# Side chains at the interface of a minibinder and an HPt domain protein

The target was an HPt domain-containing protein from Moraxella atlantae, possibly a single domain of it: MLTNRLSGIDTPNQNIQITTPSAIDANMLAELQDLLGEDFSPMMHNFLADLQQGIDDLRSAKATNNNTVGHDIAHRLKGASLNLGANTLAKQCHAMQMLCQSGYIGESDGTLDTLIAQAKQVRAQLLAVLAS

The starting design was a minibinder of 64 residues: MMSRRFRELLEFLRRFNRRDDPEGERAPATGNPELIDRAAAREQRRRLAELREHIARVKAREAQ

Predicted complex (target, then binder):
């Protein structure tokens, strides 16, 4: 029986909550809110609209096997994610960008699905902040 | 309704979107996710610092 599963959860509850990063760095988001003032809310809504449009365009580029367009979209989404402090999303956009750069947009199902799932987490966090 | 200040801020941020990421390009591509995560966090902090300076310049110009 030696799956190590009996021991694999040896550190019962201590690290999972702590090691799961929020979708956006909370300190960065607070700094942006302070810095942008009245512009914060419309800037975040603009980001969310751009994010959704980018995802839709990325799906379309994948459906048409267009690596050049997919690369450019992923690069732009990575930059927008870094501007916001959405580090996990930026990493996933980078992975998508590299797949497209290598000509593999047709084989990007897993990477794209992970990117879309993370984008939903980013959207949820931003909407919660905008509602408070 | 986009103010002139909002439009300038948006365009400034969009310039970062076209900028190559030196840490991402120089990081070993061989898949240490923790190093990639740290590189992204450092780049995000650099961008925040640049945005803060840009906003200071915009505010100084508006005070003329």
């Amino acid at each position: 029986m030696l799956t190590n599963r009996l021991s694999g959860i040896d550190t019962p509850n201590q690290n999972i909550q702590i090691t799961t990063p929020s979708a956006i760095d909370a300190n960065m988001l607070a700094e942006l809110q302070d810095l942008l003032g009245e512009d914060f809310s419309p800037m975040m809504h603009n980001f969310l609209a751009d994010l959704q449009q980018g995802i839709d365009d990325l799906r379309s580029a994948k459906a048409t096997n267009n690596n050049t367009v997919g690369h450019d979209i992923a690069h732009r989404l990575k930059g927008a994610s870094l501007n916001l402090g959405a580090n996990t999303l930026a990493k996933q956009c980078h992975a998508m960008q590299m797949l497209c750069q290598s000509g593999y947009i047709g084989e990007s199902d897993g990477t794209l699905d992970t990117l879309i799932a993370q984008a939903k987490q980013v959207r949820a966090q931003l909407l919660a902040v905008l509602a408070s | 309704m986009m103010s002139r200040r909002f439009r300038e801020l948006l365009e400034f941020l969009r310039r970062f979107n076209r900028r190559d990421d030196p840490e991402g390009e120089r990081a070993p591509a061989t898949g240490n996710p923790e190093l990639i995560d740290r590189a992204a966090a450092r780049e995000q902090r650099r961008r925040l610092a640049e945005l803060r300076e840009h906003i200071a310049r915009v505010k100084a110009r508006e005070a003329q």

The site was largely helical. The binder's first helix lay against a nonpolar patch around target Pro42 and Met43, flanked by the acidic Asp39 and Asp50, and extended to target Ala80 and Asn83. Its third helix ran from target Lys91 and Asn87, past Leu82, to Met28, Glu31 and Leu35.

The structures and binding outcomes described here are all predictions, with no experimental measurements behind them. Each variant was made from, and compared with, the best design so far, called the working design.

## 1. F6K/L48M

The double mutant F6K/L48M ranked far lower than the starting design. In the binder's first helix, Phe6 had rested against target Asp39, Pro42 and Met43, while Leu48 in the third helix had met target Met28 and Glu31. The variant could not be placed reliably on the target, so its contacts were unknown. Either mutation could have disturbed nonpolar packing, and neither was kept.

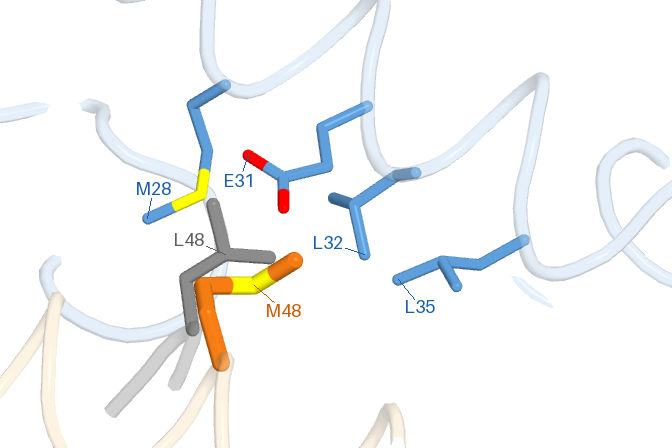
The L48M mutation near target Met28, Glu31, Leu32 and Leu35, with the old side chain in gray, the new one in orange and target residues in blue. Only one of the repeated predictions is pictured each time, with dashes for its possible hydrogen bonds; the description keeps to bonds found in a majority of the models.

## 2. R19E

Predicted affinity decreased with R19E. Binder Arg19, in a loop, had formed a hydrogen bond to target His75 through its backbone. Glutamate has the same backbone groups, so that contact alone did not explain the loss. The charge reversal may have altered the loop or its electrostatic surroundings, but there was no dependable model of the complex to check.

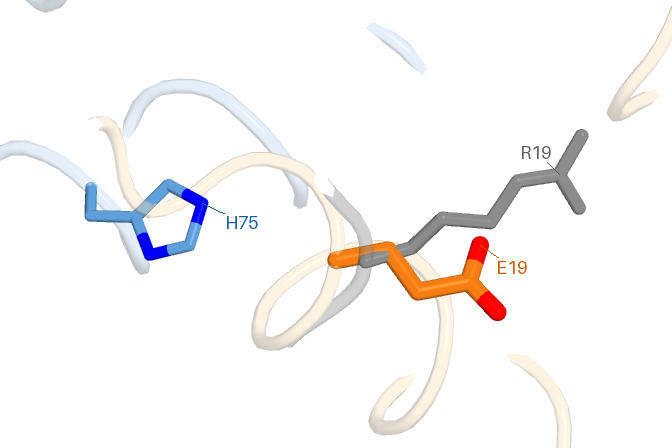
R19E beside target His75, with the variant superimposed on the earlier design's pose.

## 3. Q44V/I55W

Q44V/I55W, both in the third helix, was computed to be strongly unfavorable. Binder Gln44 had hydrogen-bonded to target Asn87, and Ile55 had leaned on target Leu35. A valine side chain cannot make that bond, and tryptophan needs much more room than isoleucine. Either could have mattered, although the variant's binding geometry was too uncertain to tell.

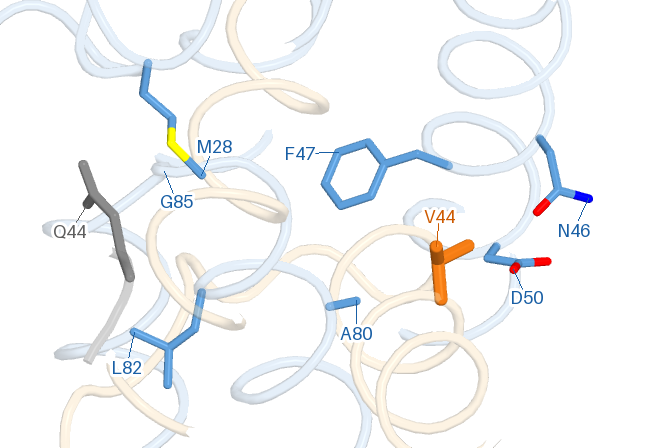
Q44V overlaid on the earlier design's pose, with target residues including Met28, Leu82 and Gly85.

## 4. Q44N/R45W

With Q44N/R45W, predicted binding was greatly reduced. The first mutation shortened the binder amide that had reached target Asn87. The second placed a large aromatic ring next door, where Arg45 had made no consistent contact with the target. No trustworthy bound arrangement emerged, and this variant alone could not separate the two effects.

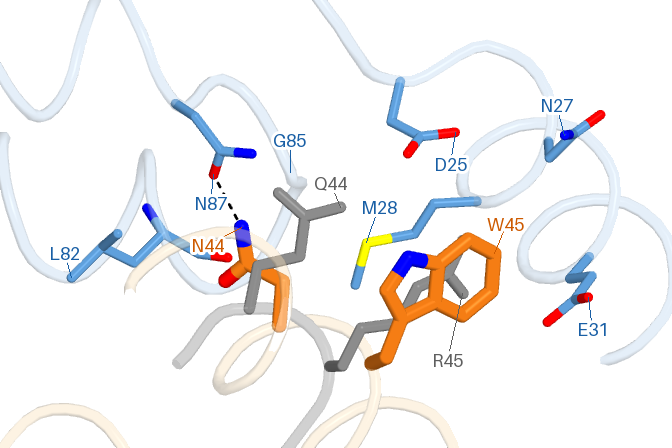
Q44N/R45W among target residues including Asn27, Met28, Glu31, Leu82 and Asn87.

## 5. D21Q/L51A

The D21Q/L51A variant was a much poorer predicted binder, leaving the starting design in place. Binder Asp21, in a loop, had only grazed target Lys78, whereas Leu51 in the third helix had packed against target Leu35. Trimming leucine to alanine plausibly removed useful hydrophobic contact. However, the complex was not modelled with confidence, and the loop mutation could also have contributed.

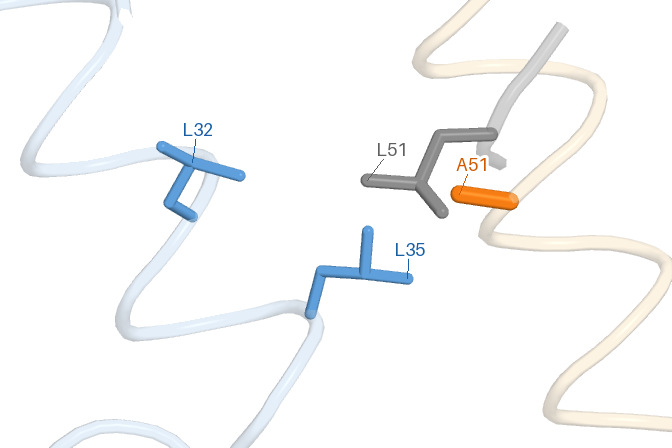
L51A next to target Leu32 and Leu35.

## 6. Q44S

Predicted affinity increased sharply with Q44S, and this variant became the working design. Binder Ser44 kept the hydrogen bond to target Asn87 and also fitted against target Met28 and Leu82. A shorter polar side chain may have let the third helix settle closer while still satisfying its partner. Elsewhere, binder Arg47 gained packing against target Asn83, while Phe16 lost its packing there and Asn17 lost its hold on target Ala80.

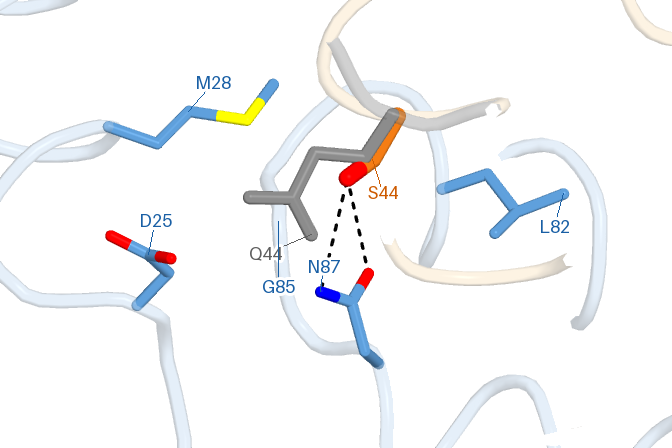
Q44S with target Asp25, Met28, Leu82, Gly85 and Asn87.

## 7. I55V

I55V left predicted binding essentially unchanged and was not adopted. At this position late in the binder's third helix, valine touched target Leu35 as isoleucine had. Both are branched and nonpolar, and isoleucine's extra carbon appeared to add little.

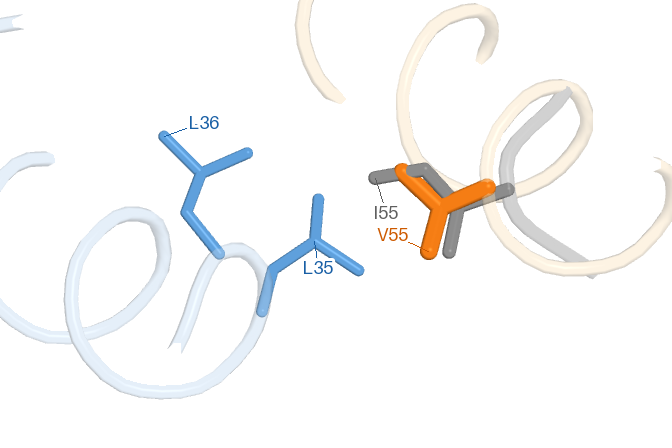
I55V alongside target Leu35 and Leu36.

## 8. F16L

The F16L variant ranked higher and replaced the working design. Binder Phe16, in the first helix, had been only brushing target Asn83, but Leu16 packed against it. The neighboring Asn17 also recovered its packing and hydrogen bond with target Ala80, and bonded to Asn83. Exchanging a rigid ring for a smaller aliphatic group probably helped this end of the helix seat itself.

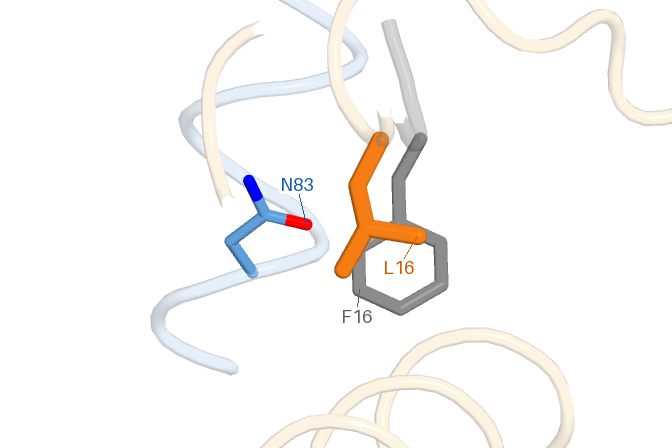
F16L beside target Asn83.

## 9. R5K/F6R

R5K/F6R ranked about level with the working design and was set aside. Binder Arg5 had formed salt bridges with target Glu38 and Asp39, whereas Lys5 reached only Asp39. Arg6 paired with Asp39 too, and preserved phenylalanine's packing against target Pro42 and Met43, as arginine's long hydrocarbon stem allows. Binder Leu13 lost contact with Met43. The gains and losses may have offset each other.

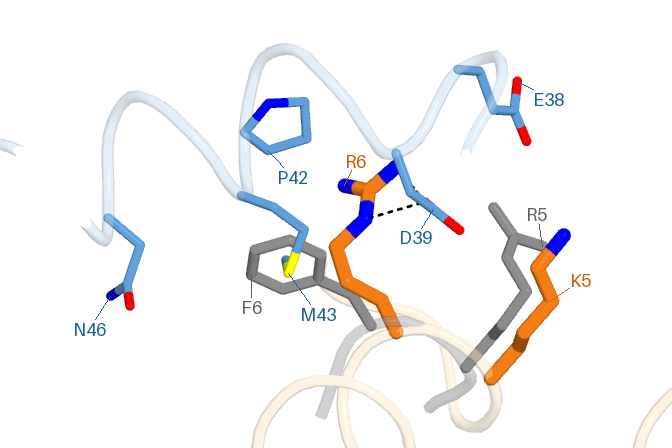
R5K/F6R with target Glu38, Asp39, Pro42, Met43 and Asn46.

## 10. N17A/I55V

Predicted binding improved with N17A/I55V, and both mutations were carried forward. Binder Asn17 had hydrogen-bonded to target Asn83 and the backbone of Ala80. Ala17 gave up those bonds and nestled against target Gly79 and Ala80, while Val55 stayed on target Leu35. Binder Arg14 gained a salt bridge to target Asp50 and Asp20 a hydrogen bond to target His75, although Leu9 left target Leu36.

Since I55V alone had been neutral in an earlier working design, N17A was the likelier cause. Glycine and alanine leave a helix surface low and open, which may suit a close approach by a methyl group.

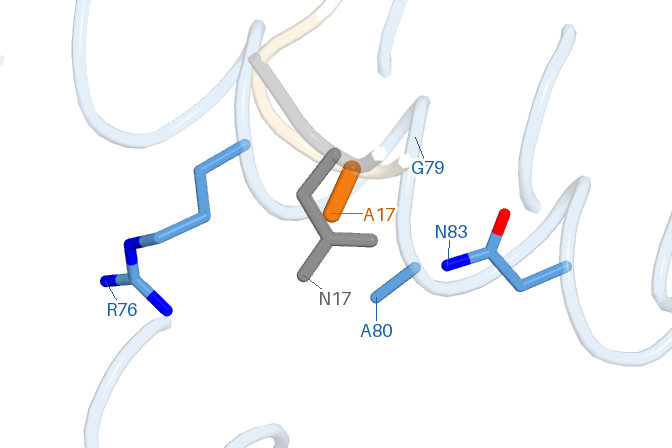
N17A facing target Arg76, Gly79, Ala80 and Asn83.

## 11. F6T

F6T was computed to be roughly neutral, so the binder retained Phe6. Threonine hydrogen-bonded to target Asp39 and still touched Pro42, but lacked the ring's contact with Met43. Binder Arg14 also lost its salt bridge to target Asp50, and Ala17 its packing with target Ala80. An aromatic ring seemed dispensable at position 6.

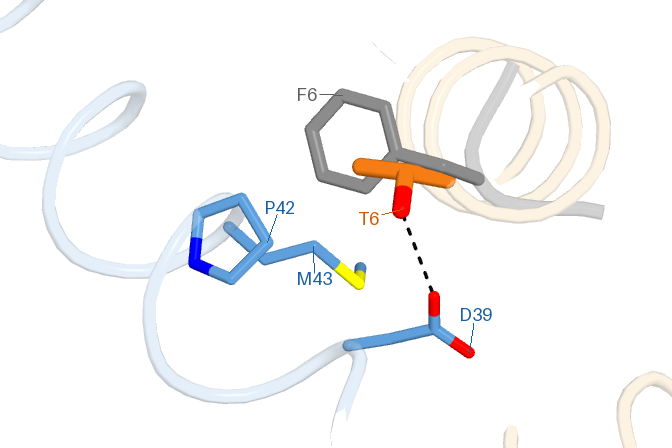
F6T near target Asp39, Pro42 and Met43.

## 12. F6D/L51V

Predicted affinity hardly moved with F6D/L51V, and neither mutation was kept. Binder Asp6 still touched target Met43 but brought a negative charge close to target Asp39. Val51 maintained leucine's contact with target Leu35. Among other shifts, binder Leu9 moved from target Asp39 to Leu36, and binder Asp21 met target Leu82. Such adjustments might have compensated for the expected repulsion, but the contacts did not settle the question.

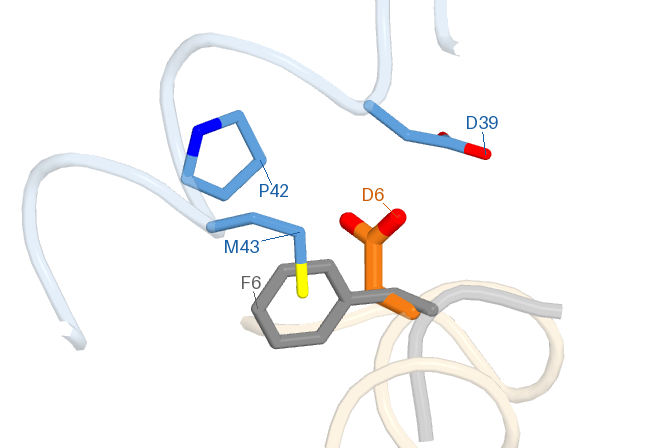
F6D with target Asp39, Pro42 and Met43.

## 13. D37L

The D37L variant was a comparable predicted binder and was not taken further. Binder Asp37, early in the third helix, had formed a salt bridge with target Lys91, and leucine lay against target Asn87 instead. The charge pair thus appeared replaceable, perhaps because salt bridges near a protein's surface compete with water and often yield little net benefit.

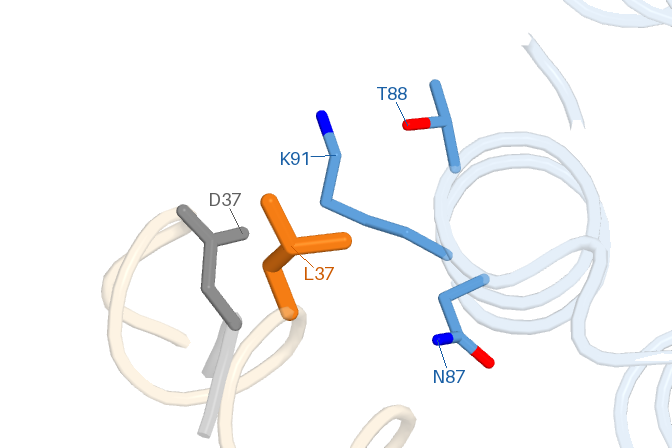
D37L beside target Asn87, Thr88 and Lys91.

## 14. A17Y

A17Y was computed to be unfavorable, and alanine stayed. Binder Tyr17 preserved the contacts with target Gly79 and Ala80 and extended to Arg76. Binder Arg14 gained a hydrogen bond to target Asn46, but Asp20 lost its bond to target His75. The bulky ring may have displaced the adjoining loop, consistent with a preference for a small residue at position 17.

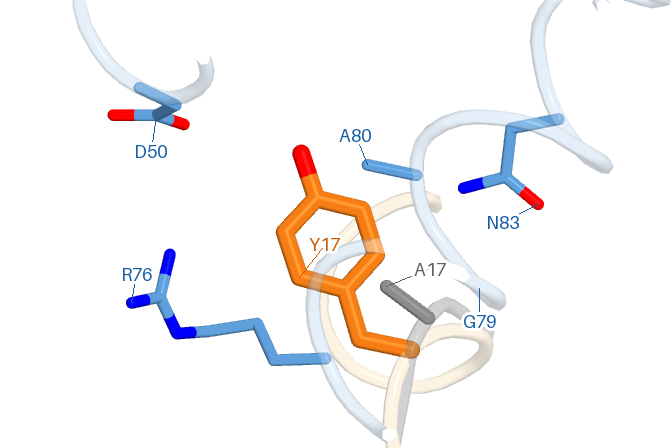
A17Y among target Asp50, Arg76, Gly79, Ala80 and Asn83.

## 15. D37E

With D37E, predicted binding was about the same, and the working design stood. The longer Glu37 kept the salt bridge to target Lys91, packed against Asn87 and Thr88, and hydrogen-bonded to the side chain and backbone of Thr88. Contacts around target Leu82 rearranged, and binder Pro28 came away from target His94. A richer local network did not bring a higher ranking.

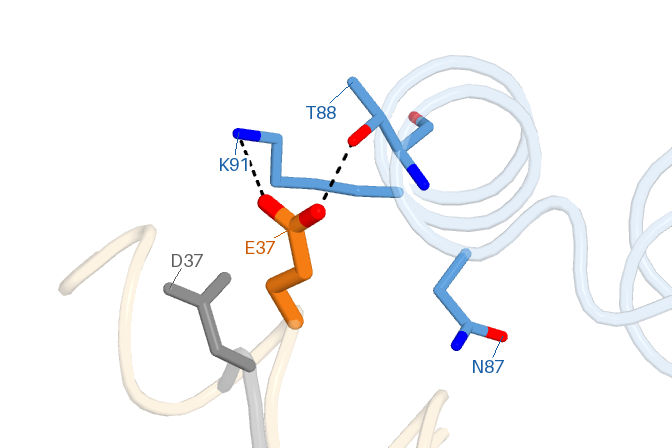
D37E next to target Asn87, Thr88 and Lys91.

## 16. P28A

P28A gave a better predicted binder and entered the working design. In the binder's second helix, Ala28 rested on target His94 as proline had, while binder Asp21 gained contact with target Leu82. Proline restricts the backbone and lacks an amide hydrogen, so alanine may have eased the helix and preceding loop into a better fit. The contact at position 28 did not itself explain the gain.

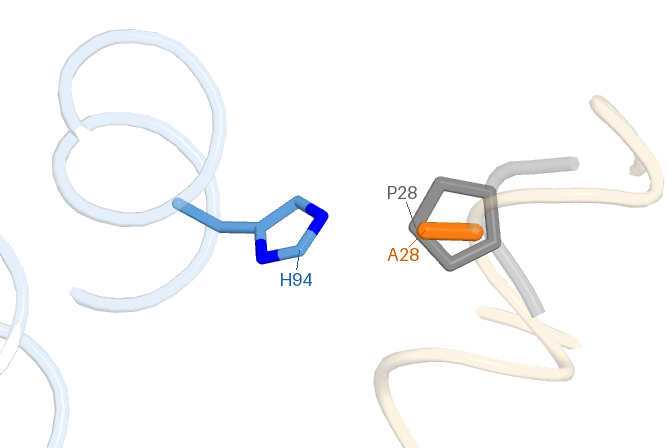
P28A beside target His94.

## 17. L13S

L13S made no appreciable difference to predicted affinity and was not retained. Binder Leu13, in the first helix, had packed against target Met43 and Asn83. Serine lost that packing but preserved the hydrogen bond from its own backbone to Asn83. Binder Leu9, a helical turn away, picked up contact with Met43 and may have covered for the missing leucine.

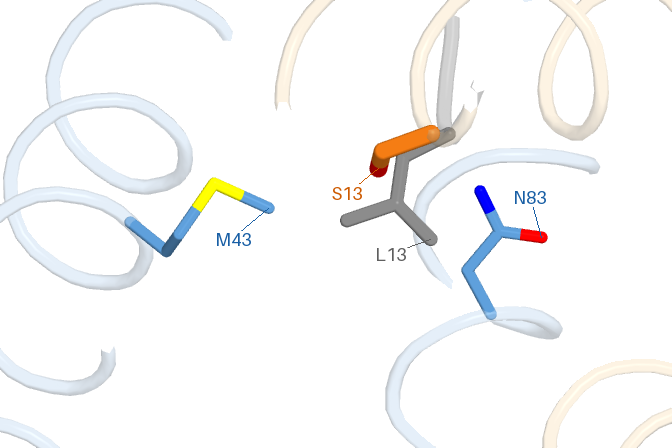
L13S with target Met43 and Asn83.

## 18. S44N

The S44N variant ranked alongside the working design, which kept serine. Binder Asn44 still touched target Met28 and hydrogen-bonded to Asn87, and it exchanged packing against Leu82 for a bond to that residue's backbone. This tolerance pointed toward R45W as the problem in variant 4, although the surrounding sequence had changed since then.

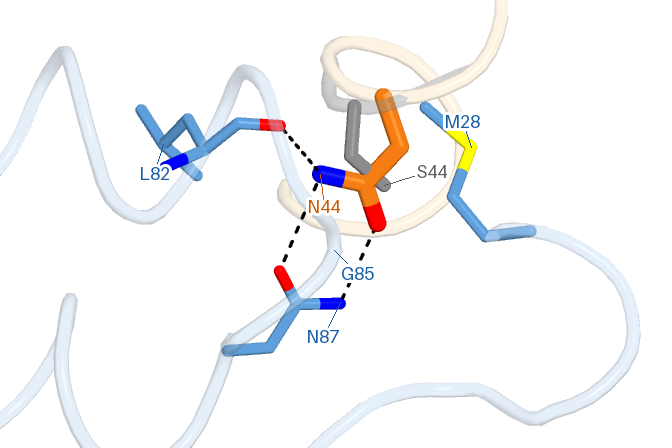
S44N near target Met28, Leu82, Gly85 and Asn87.

## The final design and what this target favors

The best design overall carried F16L/N17A/P28A/Q44S/I55V, ranked far higher than the start and had a confidently predicted interface. Its sequence was: MMSRRFRELLEFLRRLARRDDPEGERAAATGNPELIDRAAARESRRRLAELREHVARVKAREAQ

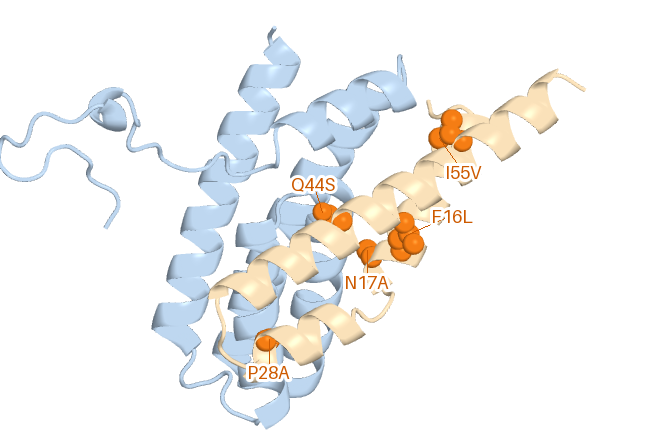
The whole final complex, with the target in pale blue, the binder in pale orange and side chains that differ from the start as orange spheres.

The predictions favored compact side chains facing the target stretch from Gly79 to Asn87. The clearest preference was at binder position 44, where a short polar residue, serine or asparagine, could bond to target Asn87 while touching Met28. Leucine was preferred to phenylalanine at binder position 16, alanine appeared best at 17, and alanine was preferred to proline at 28. Binder Arg47 also hydrogen-bonded to target Gly79 and Asn83, but was never varied.

Around this center, binder Leu48, Leu51 and Val55 covered the nonpolar surface of target Met28, Leu32 and Leu35, where medium-sized aliphatic side chains seemed sufficient. Binder Phe6, Leu10 and Leu13 covered target Met43, and binder arginines 5, 14, 45 and 52 paired with acidic target residues. Positions 6, 13 and 37 accepted quite different chemistry in the later designs, without a predicted gain.

The predictions argued against tyrosine at binder position 17 and glutamate at 19. They also suggested caution with tryptophan at 45 or 55, valine at 44, methionine at 48 and alanine at 51, as well as lysine at 6 and glutamine at 21, though each of these was seen only alongside another mutation.